Nanobody mutations against an ArsR family transcriptional regulator, step by step

The target is an ArsR family transcriptional regulator, and the binder is a nanobody, numbered sequentially along the chain.

Target sequence: MHEDVEEKIVCLLEEILKWIRFQGWRNVKDVLIDVLTDDLSKLIYHYSDGRSSREIAQKVSVSHVTVLRYWRKWAKVGIVEPIRVGGGTRYRKMFELEDFGIEVPEMEKEAEA

Starting nanobody: QVQLQESGGGLVQAGGSLRLSCAASGSTSNIYFMGWYRQAPGKQRELVAAINSGGNTYYANSVKGRFTISRDNAANTVYLQMNSLKPEDTAVYYCNVRTYNDDGRTVHYWGQGTQVTVSS

Structure prediction before any mutation:
């Protein structure tokens, strides 16, 4: 009977949802750690809060092309989302690093020891 | 603009309970995150518990099983039920609310903080 199959499908979906919820927070942290491997990537990600690539580039002292390269990489792994601002496309972080115990590095001046 | 009103802190003996509340008012339709941070003297601020617009919750390991976060969407209010309190839970607790503004930018709002003191 179709009724028995539908009950089994619902039960399996419920079990899958339990596994997704259990792994959700840990999976996000693991991805962030694996992808944001240095201070520069963490800073660029942190400042990707709706700012333009040029605003971020000025703030962390890199080229805006460098910011765009990071955004493309992060969009592929699903930790940033596209947004439309003033006819252009920016990418916005989906997660706050502090929420996952990942420290945001301090920006350092070049001439410092 | 979002305004936050926190309440519910105070002094309690170890093993006791407190319930914190944080009511959000103003432009609340774009809230996607409500949560509680705490900061003890000489320590960095830490996220204690959070709830997103989809109802997913997070708890710091130090409070799992003792603290429960919940929200009342109609009142735009988040609650933190704190049971089995320990002296190490002593801190200023801050409500944090996050929105997206009209330009799509993330905006954080912070409460003024409420002191929780747990005596041994």
């Amino acid at each position: 009977m179709h009724e028995d199959v539908e009950e089994k499908i619902v039960c399996l979906l419920e079990e899958i949802l339990k596994w997704i919820r259990f792994q959700g927070w840990r999976n996000v942290k693991d991805v962030l750690i694996d992808v944001l491997t240095d201070d520069l990537s963490k800073l660029i990600y942190h400042y990707s809060d709706g700012r333009s690539s040029r605003e971020i580039a000025q703030k962390v002292s890199v080229s805006h092309v460098t910011v765009l390269r990071y955004w493309r990489k992060w969009a592929k792994v699903g930790i940033v989302e596209p947004i439309r601002v003033g006819g252009g496309t920016r990418y916005r972080k989906m997660f706050e690093l502090e929420d996952f115990g990942i420290e945001v590095p301090e920006m350092e001046k070049e001439a410092e020891a | 603009q979002v305004q936050l009103q926190e309440s519910g802190g105070g002094l309690v003996q170890a093993g006791g309970s407190l319930r914190l509340s944080c009511a959000a008012s103003g432009s609340t339709s774009n809230i996607y995150f409500m949560g509680w941070y705490r900061q003890a003297p000489g320590k960095q601020r830490e996220l204690v518990a959070a709830i997103n617009s989809g109802g997913n919750t997070y708890y710091a390991n130090s409070v799992k099983g003792r603290f429960t976060i919940s929200r009342d969407n109609a009142a735009n209010t988040v609650y933190l039920q704190m049971n089995s309190l320990k002296p190490e839970d002593t801190a200023v607790y801050y409500c944090n609310v996050r929105t997206y503004n009209d330009d799509g930018r993330t905006v954080h709002y912070w409460g003024q903080g409420t002191q929780v003191t747990v005596s041994s």

Nothing here was tested at the bench: the structures are computed, and so is every effect on binding.

1. Y to I at position 100, in CDR3, comes out behind in the prediction, so the starting sequence remains the working design. The model finds no settled placement for the nanobody with either residue, so there are no reliable contacts to compare. Isoleucine keeps some greasy bulk but loses the aromatic ring and the hydroxyl, which may matter, though the structures cannot show it.

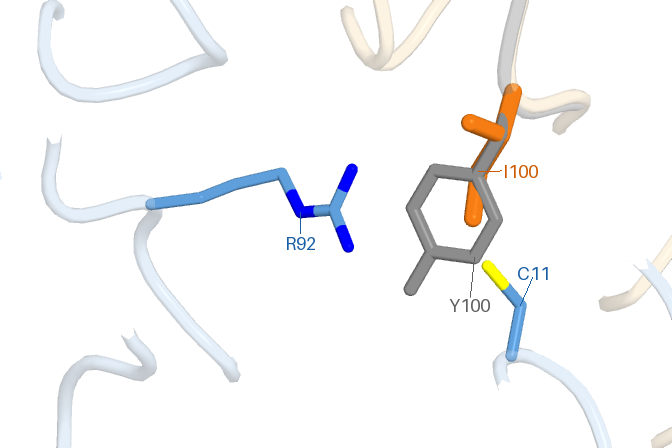
Y to I at position 100, near the target's C11 and R92; the old side chain is gray, the new one orange and the target's residues blue. Throughout, dashed lines are the polar contacts of just the one model drawn; the text goes by what most predictions agree on, which may be fewer bonds.

2. Y to E at position 100 is predicted to bind better than the starting sequence, and it becomes the working design. The model now settles on a placement, in which the binder's E100 forms a salt bridge with the target's R92. A negative side chain beside a positive one is a natural match, and that probably accounts for at least part of the gain.

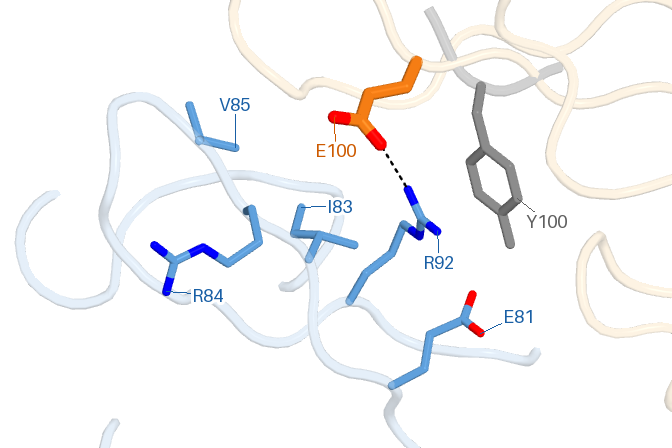
Y to E at position 100, with the target's E81, I83, R84, V85 and R92.

3. T to Q at position 106, also in CDR3, sends computed binding down, so T106 stays. In the working design, T106 sits against the target's D49, with a hydrogen bond between the two backbones and another from the threonine side chain to D49's backbone. With glutamine the model no longer commits to a placement. Glutamine can also form hydrogen bonds, so polarity alone doesn't explain the loss; its longer side chain may fit poorly in this arrangement.

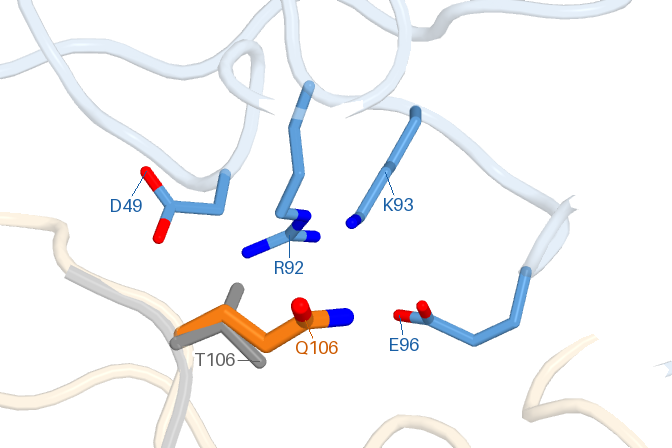
T to Q at position 106, with the target's D49, R92, K93 and E96.

4. Y to S at position 58, in CDR2, is far less likely to bind, by the model, and is dropped. Y58 rests against the target's V28 and F95, two hydrophobic residues. Serine is small and polar, with little to offer such a surface, and the predicted placement is lost with it. The missing hydrophobic contact is the likely reason.

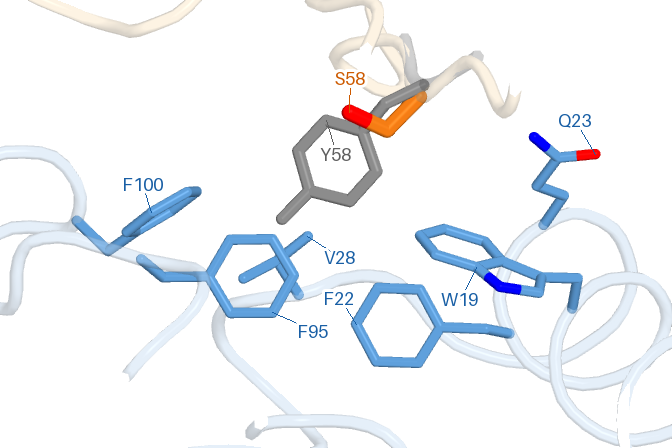
Y to S at position 58, with the target's W19, F22, Q23, V28, F95 and F100.

5. R to D at position 105, in CDR3, falls far behind in the prediction, and the arginine is kept. R105 forms a salt bridge with the target's D49 and lies along R51, despite the like charge there. Aspartate reverses the binder's charge, so the attraction to D49 would turn into repulsion. That fits the result, although the model gives no dependable contacts for the variant.

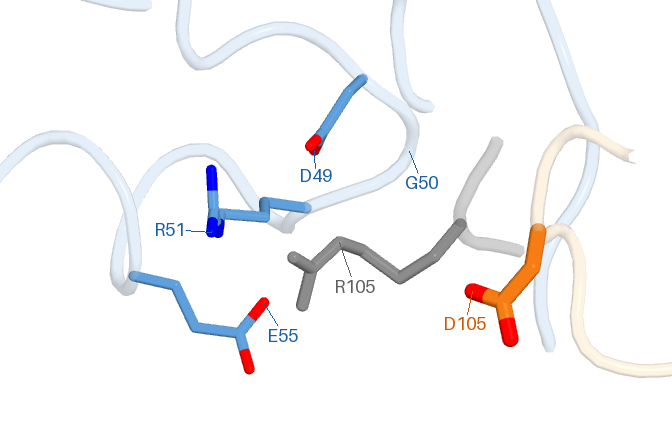
R to D at position 105, with the target's D49, G50, R51 and E55.

6. F to S at position 33, in CDR1, is predicted to bind much worse, and the working design keeps F33. The phenylalanine makes only slight contact with the target's M94, yet with serine the model finds no settled placement at all. Swapping a large aromatic side chain for a small polar one is a drastic change, but so light a contact doesn't explain so large a drop.

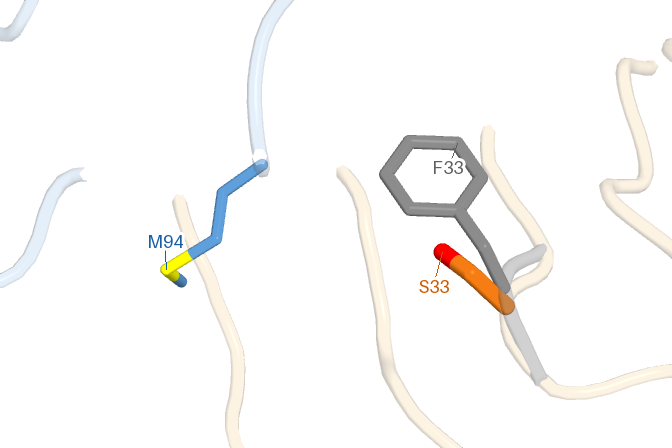
F to S at position 33, with the target's M94.

7. Two mutations come together here: Y to V at position 58, and E to Y at position 100, which restores the original tyrosine. The pair comes out ahead in the prediction, so both are carried forward, and the working design now differs from the starting one only at V58. The nanobody shifts on the target. V58 sits against the target's F22, where Y58 had touched V28 and F95, and Y100 lies along R92 in place of E100's salt bridge. Elsewhere, the binder's R45 gains a salt bridge with the target's E98, Y37 moves from D99 to E98, and R98 reaches E96, while Y32 leaves R92 and D103 loses a backbone hydrogen bond to R90. Valine suits a hydrophobic neighbor like F22, but the gain can't be assigned to either mutation alone.

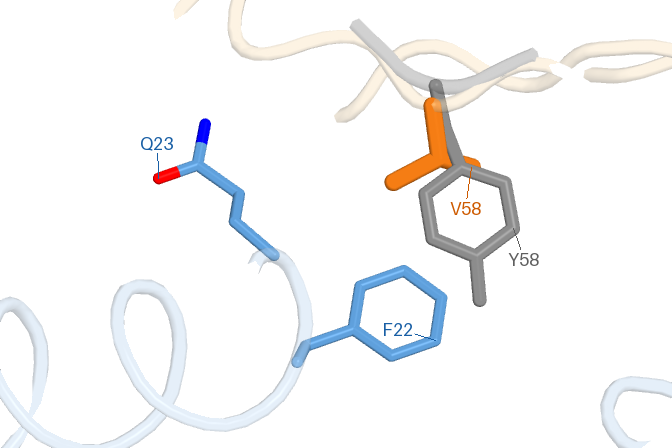
Y to V at position 58, with the target's F22 and Q23.

8. Y to F at position 32 and F to I at position 33, neighbors in CDR1, are tried as a pair. Computed binding drops a long way, and neither is kept. Y32 has no steady contact with the target in the working design, whereas F33 packs against the target's F22. The variant has no settled placement. Losing the aromatic ring at 33 is the more obvious suspect, but the pair doesn't separate the two effects.

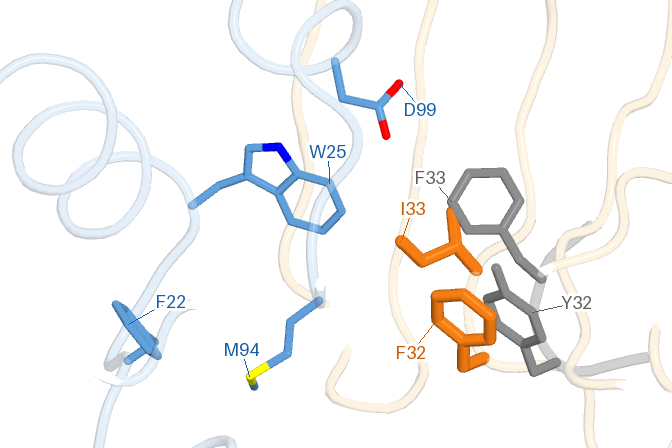
Y to F at position 32 and F to I at position 33, with the target's F22, W25, M94 and D99.

9. R to Y at position 98, in CDR3, comes out far behind in the prediction, so R98 remains. The arginine forms a salt bridge with the target's D99 and also lies against E96. Tyrosine can offer a ring and a hydroxyl but no positive charge, and the model loses its placement. Next to two acidic residues, the missing charge is a reasonable explanation.

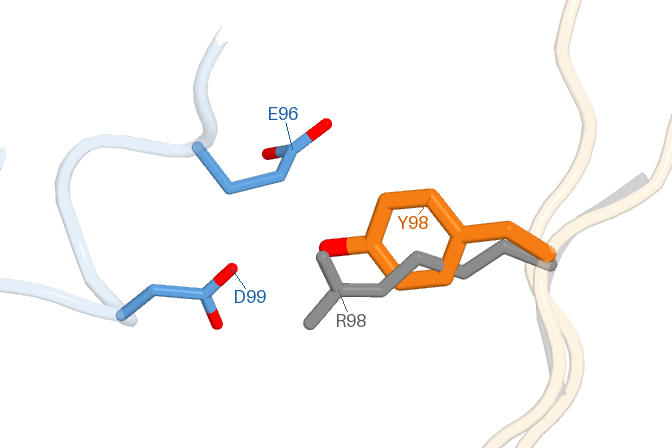
R to Y at position 98, with the target's E96 and D99.

10. T to Q at position 106 returns, this time with V58 and Y100 in place. It is now predicted to bind far better, and Q106 joins the working design. The backbone hydrogen bond with the target's D49 is kept. The glutamine side chain also lies against D49 and R92 and forms hydrogen bonds to K93, including one to its backbone. A longer polar side chain probably reaches partners that threonine could not. The opposite result in step 3 shows that the benefit depends on the rest of the design.

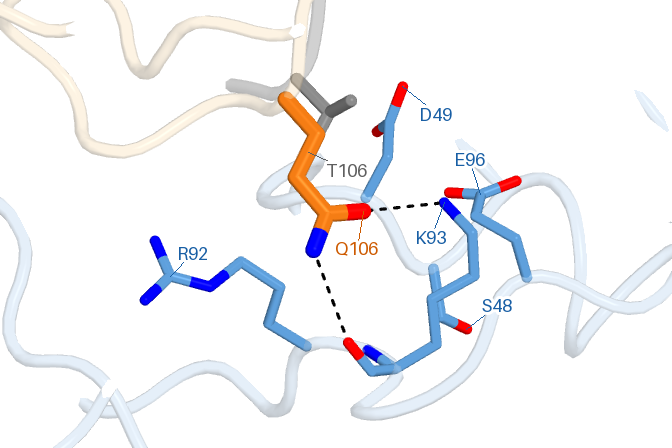
T to Q at position 106, with the target's S48, D49, R92, K93 and E96.

11. T to I at position 57, in CDR2, leaves the prediction about level, and the working design is unchanged. T57 contacts the target through its own backbone, in a hydrogen bond to Q23. That contact is no longer steady with isoleucine, yet computed binding hardly moves, so this bond seems to carry little weight.

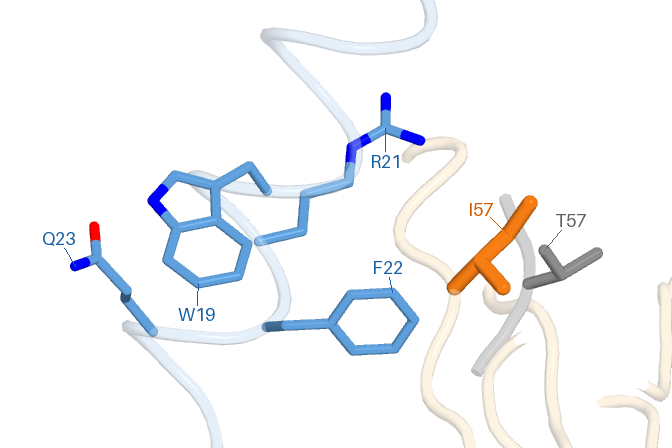
T to I at position 57, with the target's W19, R21, F22 and Q23.

12. T to I at position 57 is now joined by N to D at position 101, in CDR3. The double mutant is about as likely to bind as the working design, by the model, and isn't adopted. The hydrogen bond to the target's Q23 goes again, while position 101 has no steady contact before or after. The nanobody shifts a little, and V58 picks up the target's W25. That added hydrophobic contact brings no visible gain.

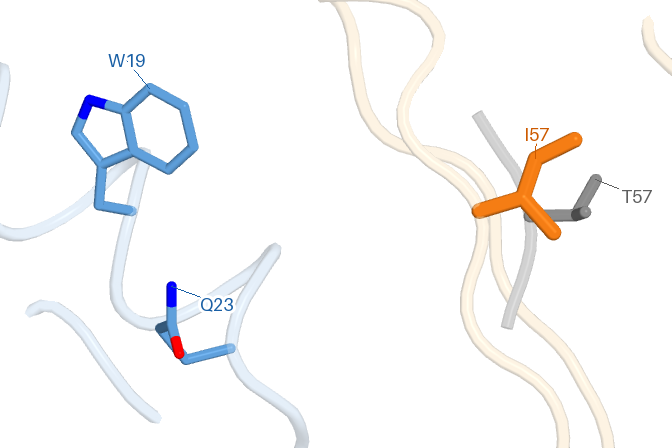
T to I at position 57, shown in the double mutant, with the target's W19 and Q23.

13. F to W at position 33 is paired with T to A at position 57. The prediction puts this pair far behind, and the working design stays as it was. F33 packs against the target's W19; W33 has only a slight contact with D99, and A57 loses the bond to Q23. The nanobody shifts, costing Y37 its contacts with E98 and D99's backbone, and R45 its salt bridge with E98. New contacts from Y100 to E81 and from Q106 to K93 don't make up for it. The larger tryptophan may not fit where phenylalanine does, but alanine came along too, so the blame isn't settled.

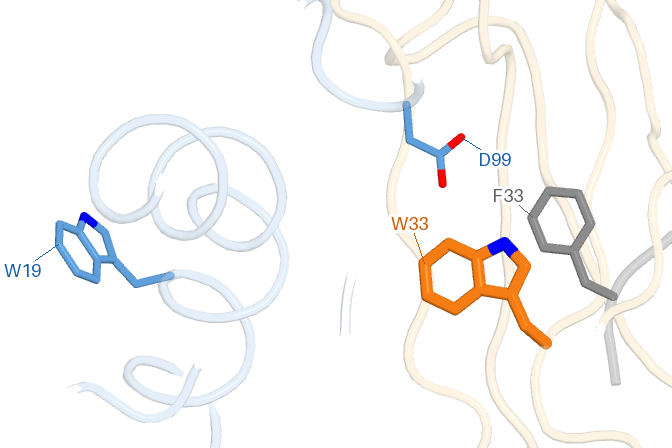
F to W at position 33, with the target's W19 and D99.

14. F to V at position 33, on its own, is predicted to bind far worse, and F33 stays. Valine is hydrophobic too, but smaller and without a ring, and it only grazes the target's W19. The binder's Y37 also loses its hydrogen bond to D99's backbone. Reduced contact with W19 is the likeliest reason.

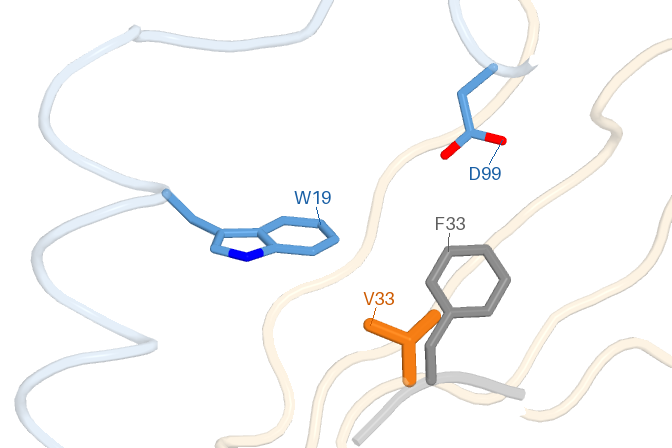
F to V at position 33, with the target's W19 and D99.

15. Y to R at position 100 takes computed binding far down, so the tyrosine is kept. Y100 has a hydrogen bond to the target's E15 and lies against both E15 and R92. Arginine loses those contacts and ends up near R92, which carries the same charge. Repulsion there is a plausible cause. V58 and the binder's L47 both gain contact with W25, but that doesn't rescue the variant.

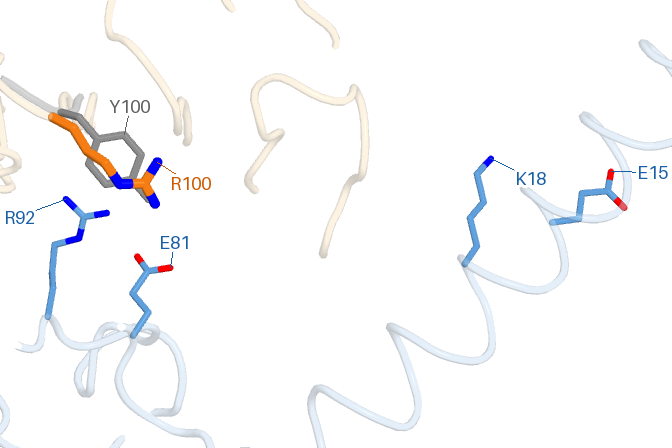
Y to R at position 100, with the target's E15, K18, E81 and R92.

16. D to S at position 102, in CDR3, makes next to no difference in the prediction, and D102 stays. Neither side chain has a steady contact with the target, so removing the negative charge appears to cost nothing here.

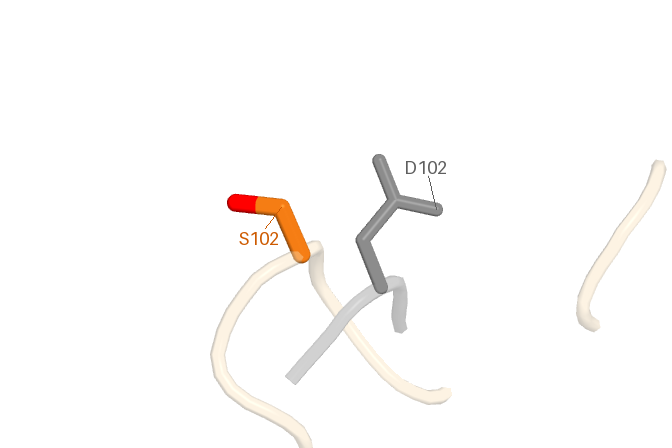
D to S at position 102, where no target residue is close enough to be drawn.

17. T to V at position 57 comes out roughly even with the working design, which doesn't change. As with isoleucine, the backbone hydrogen bond to the target's Q23 is lost. L47 and V58 gain contact with W25, which may offset that loss, though the difference is too small to interpret.

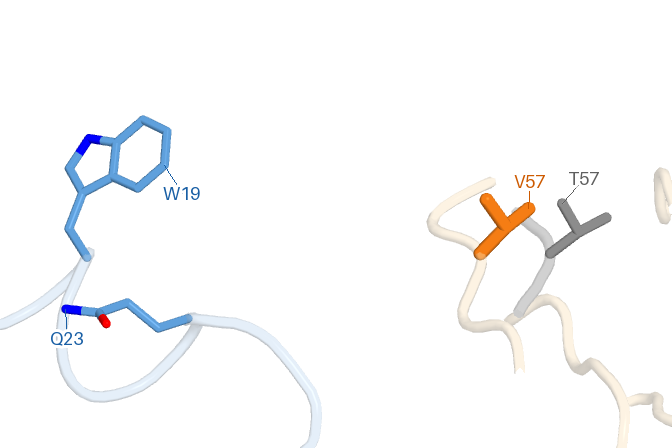
T to V at position 57, with the target's W19 and Q23.

18. Y to W at position 100 is far less likely to bind, by the model, and is set aside. Tryptophan is aromatic, but it is bulkier and lacks the tyrosine hydroxyl. The model finds no settled placement for it, so the contacts with the target's E15 and R92 can't be counted on. An aromatic ring alone doesn't seem to be enough here.

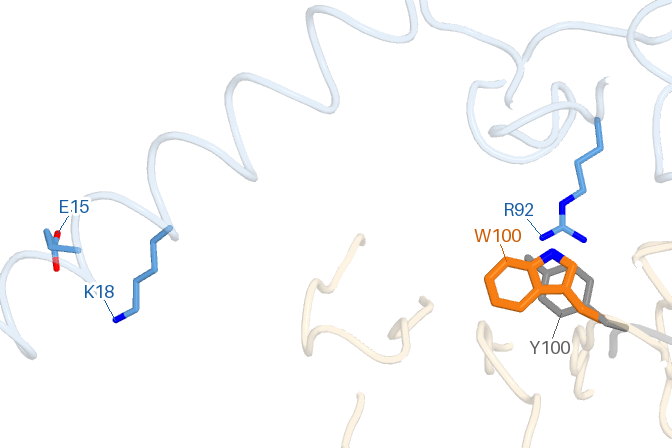
Y to W at position 100, with the target's E15, K18 and R92.

19. G to E at position 104, in CDR3, ends up about level in the prediction and isn't carried forward. G104 has a backbone hydrogen bond to the target's R92. E104 keeps it, adds a salt bridge with R92 and touches V85, while the nanobody shifts slightly and V58 reaches W25. The charges match well, yet the contacts don't explain why this brings no gain.

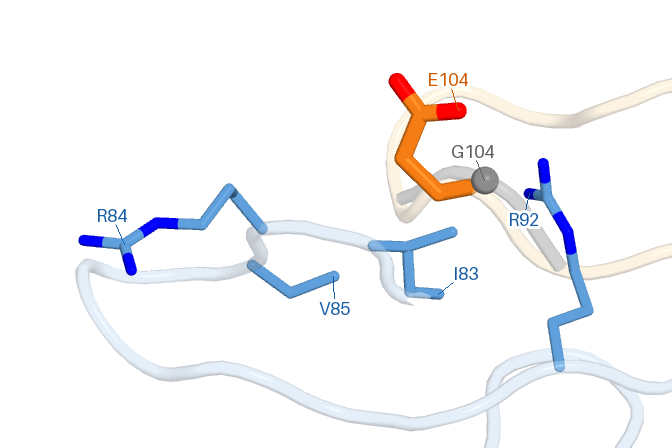
G to E at position 104, with the target's I83, R84, V85 and R92.

The overall best is the design from step 10, which differs from the starting nanobody by Y to V at position 58 and T to Q at position 106. It is predicted to bind far better than the start, with a confidently placed interface.

Final nanobody: QVQLQESGGGLVQAGGSLRLSCAASGSTSNIYFMGWYRQAPGKQRELVAAINSGGNTVYANSVKGRFTISRDNAANTVYLQMNSLKPEDTAVYYCNVRTYNDDGRQVHYWGQGTQVTVSS

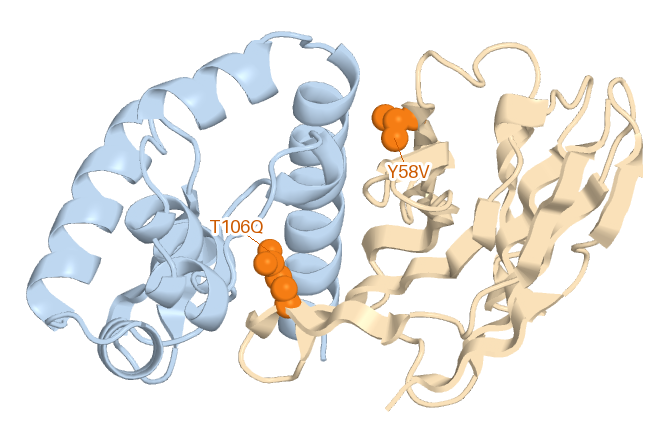
The whole final complex, with the target in pale blue, the binder in pale orange and the side chains that differ from the start as orange spheres.

What does this target want from a binder? The predictions favor a hydrophobic patch flanked by charge-matched contacts. At position 33, keep phenylalanine against the target's W19: serine and valine each fall far behind alone, as do isoleucine and tryptophan in pairs. At 58, a hydrophobic side chain suits W19 and F22. Valine is in the best design, though it arrived with another mutation, and serine does badly.

At 100, tyrosine serves best in the final arrangement, between E15 and R92. Arginine and tryptophan fail there, while glutamate helped only in an earlier one. At 106, glutamine pays off through D49, R92 and K93, but only once the surrounding design suits it. Arginine is favored at 98, facing E96 and D99, and at 105, near D49. R45 and Y37 also meet the acidic E98 and D99, but neither was varied.

Positions 57 and 102 tolerate the changes tried alone, and glutamate at 104 is neutral. What to avoid is small polar side chains at 33 or 58, a positive charge at 100 beside R92, and a negative one at 105 facing D49. It is also worth retesting a failed mutation after the working design changes, as position 106 shows.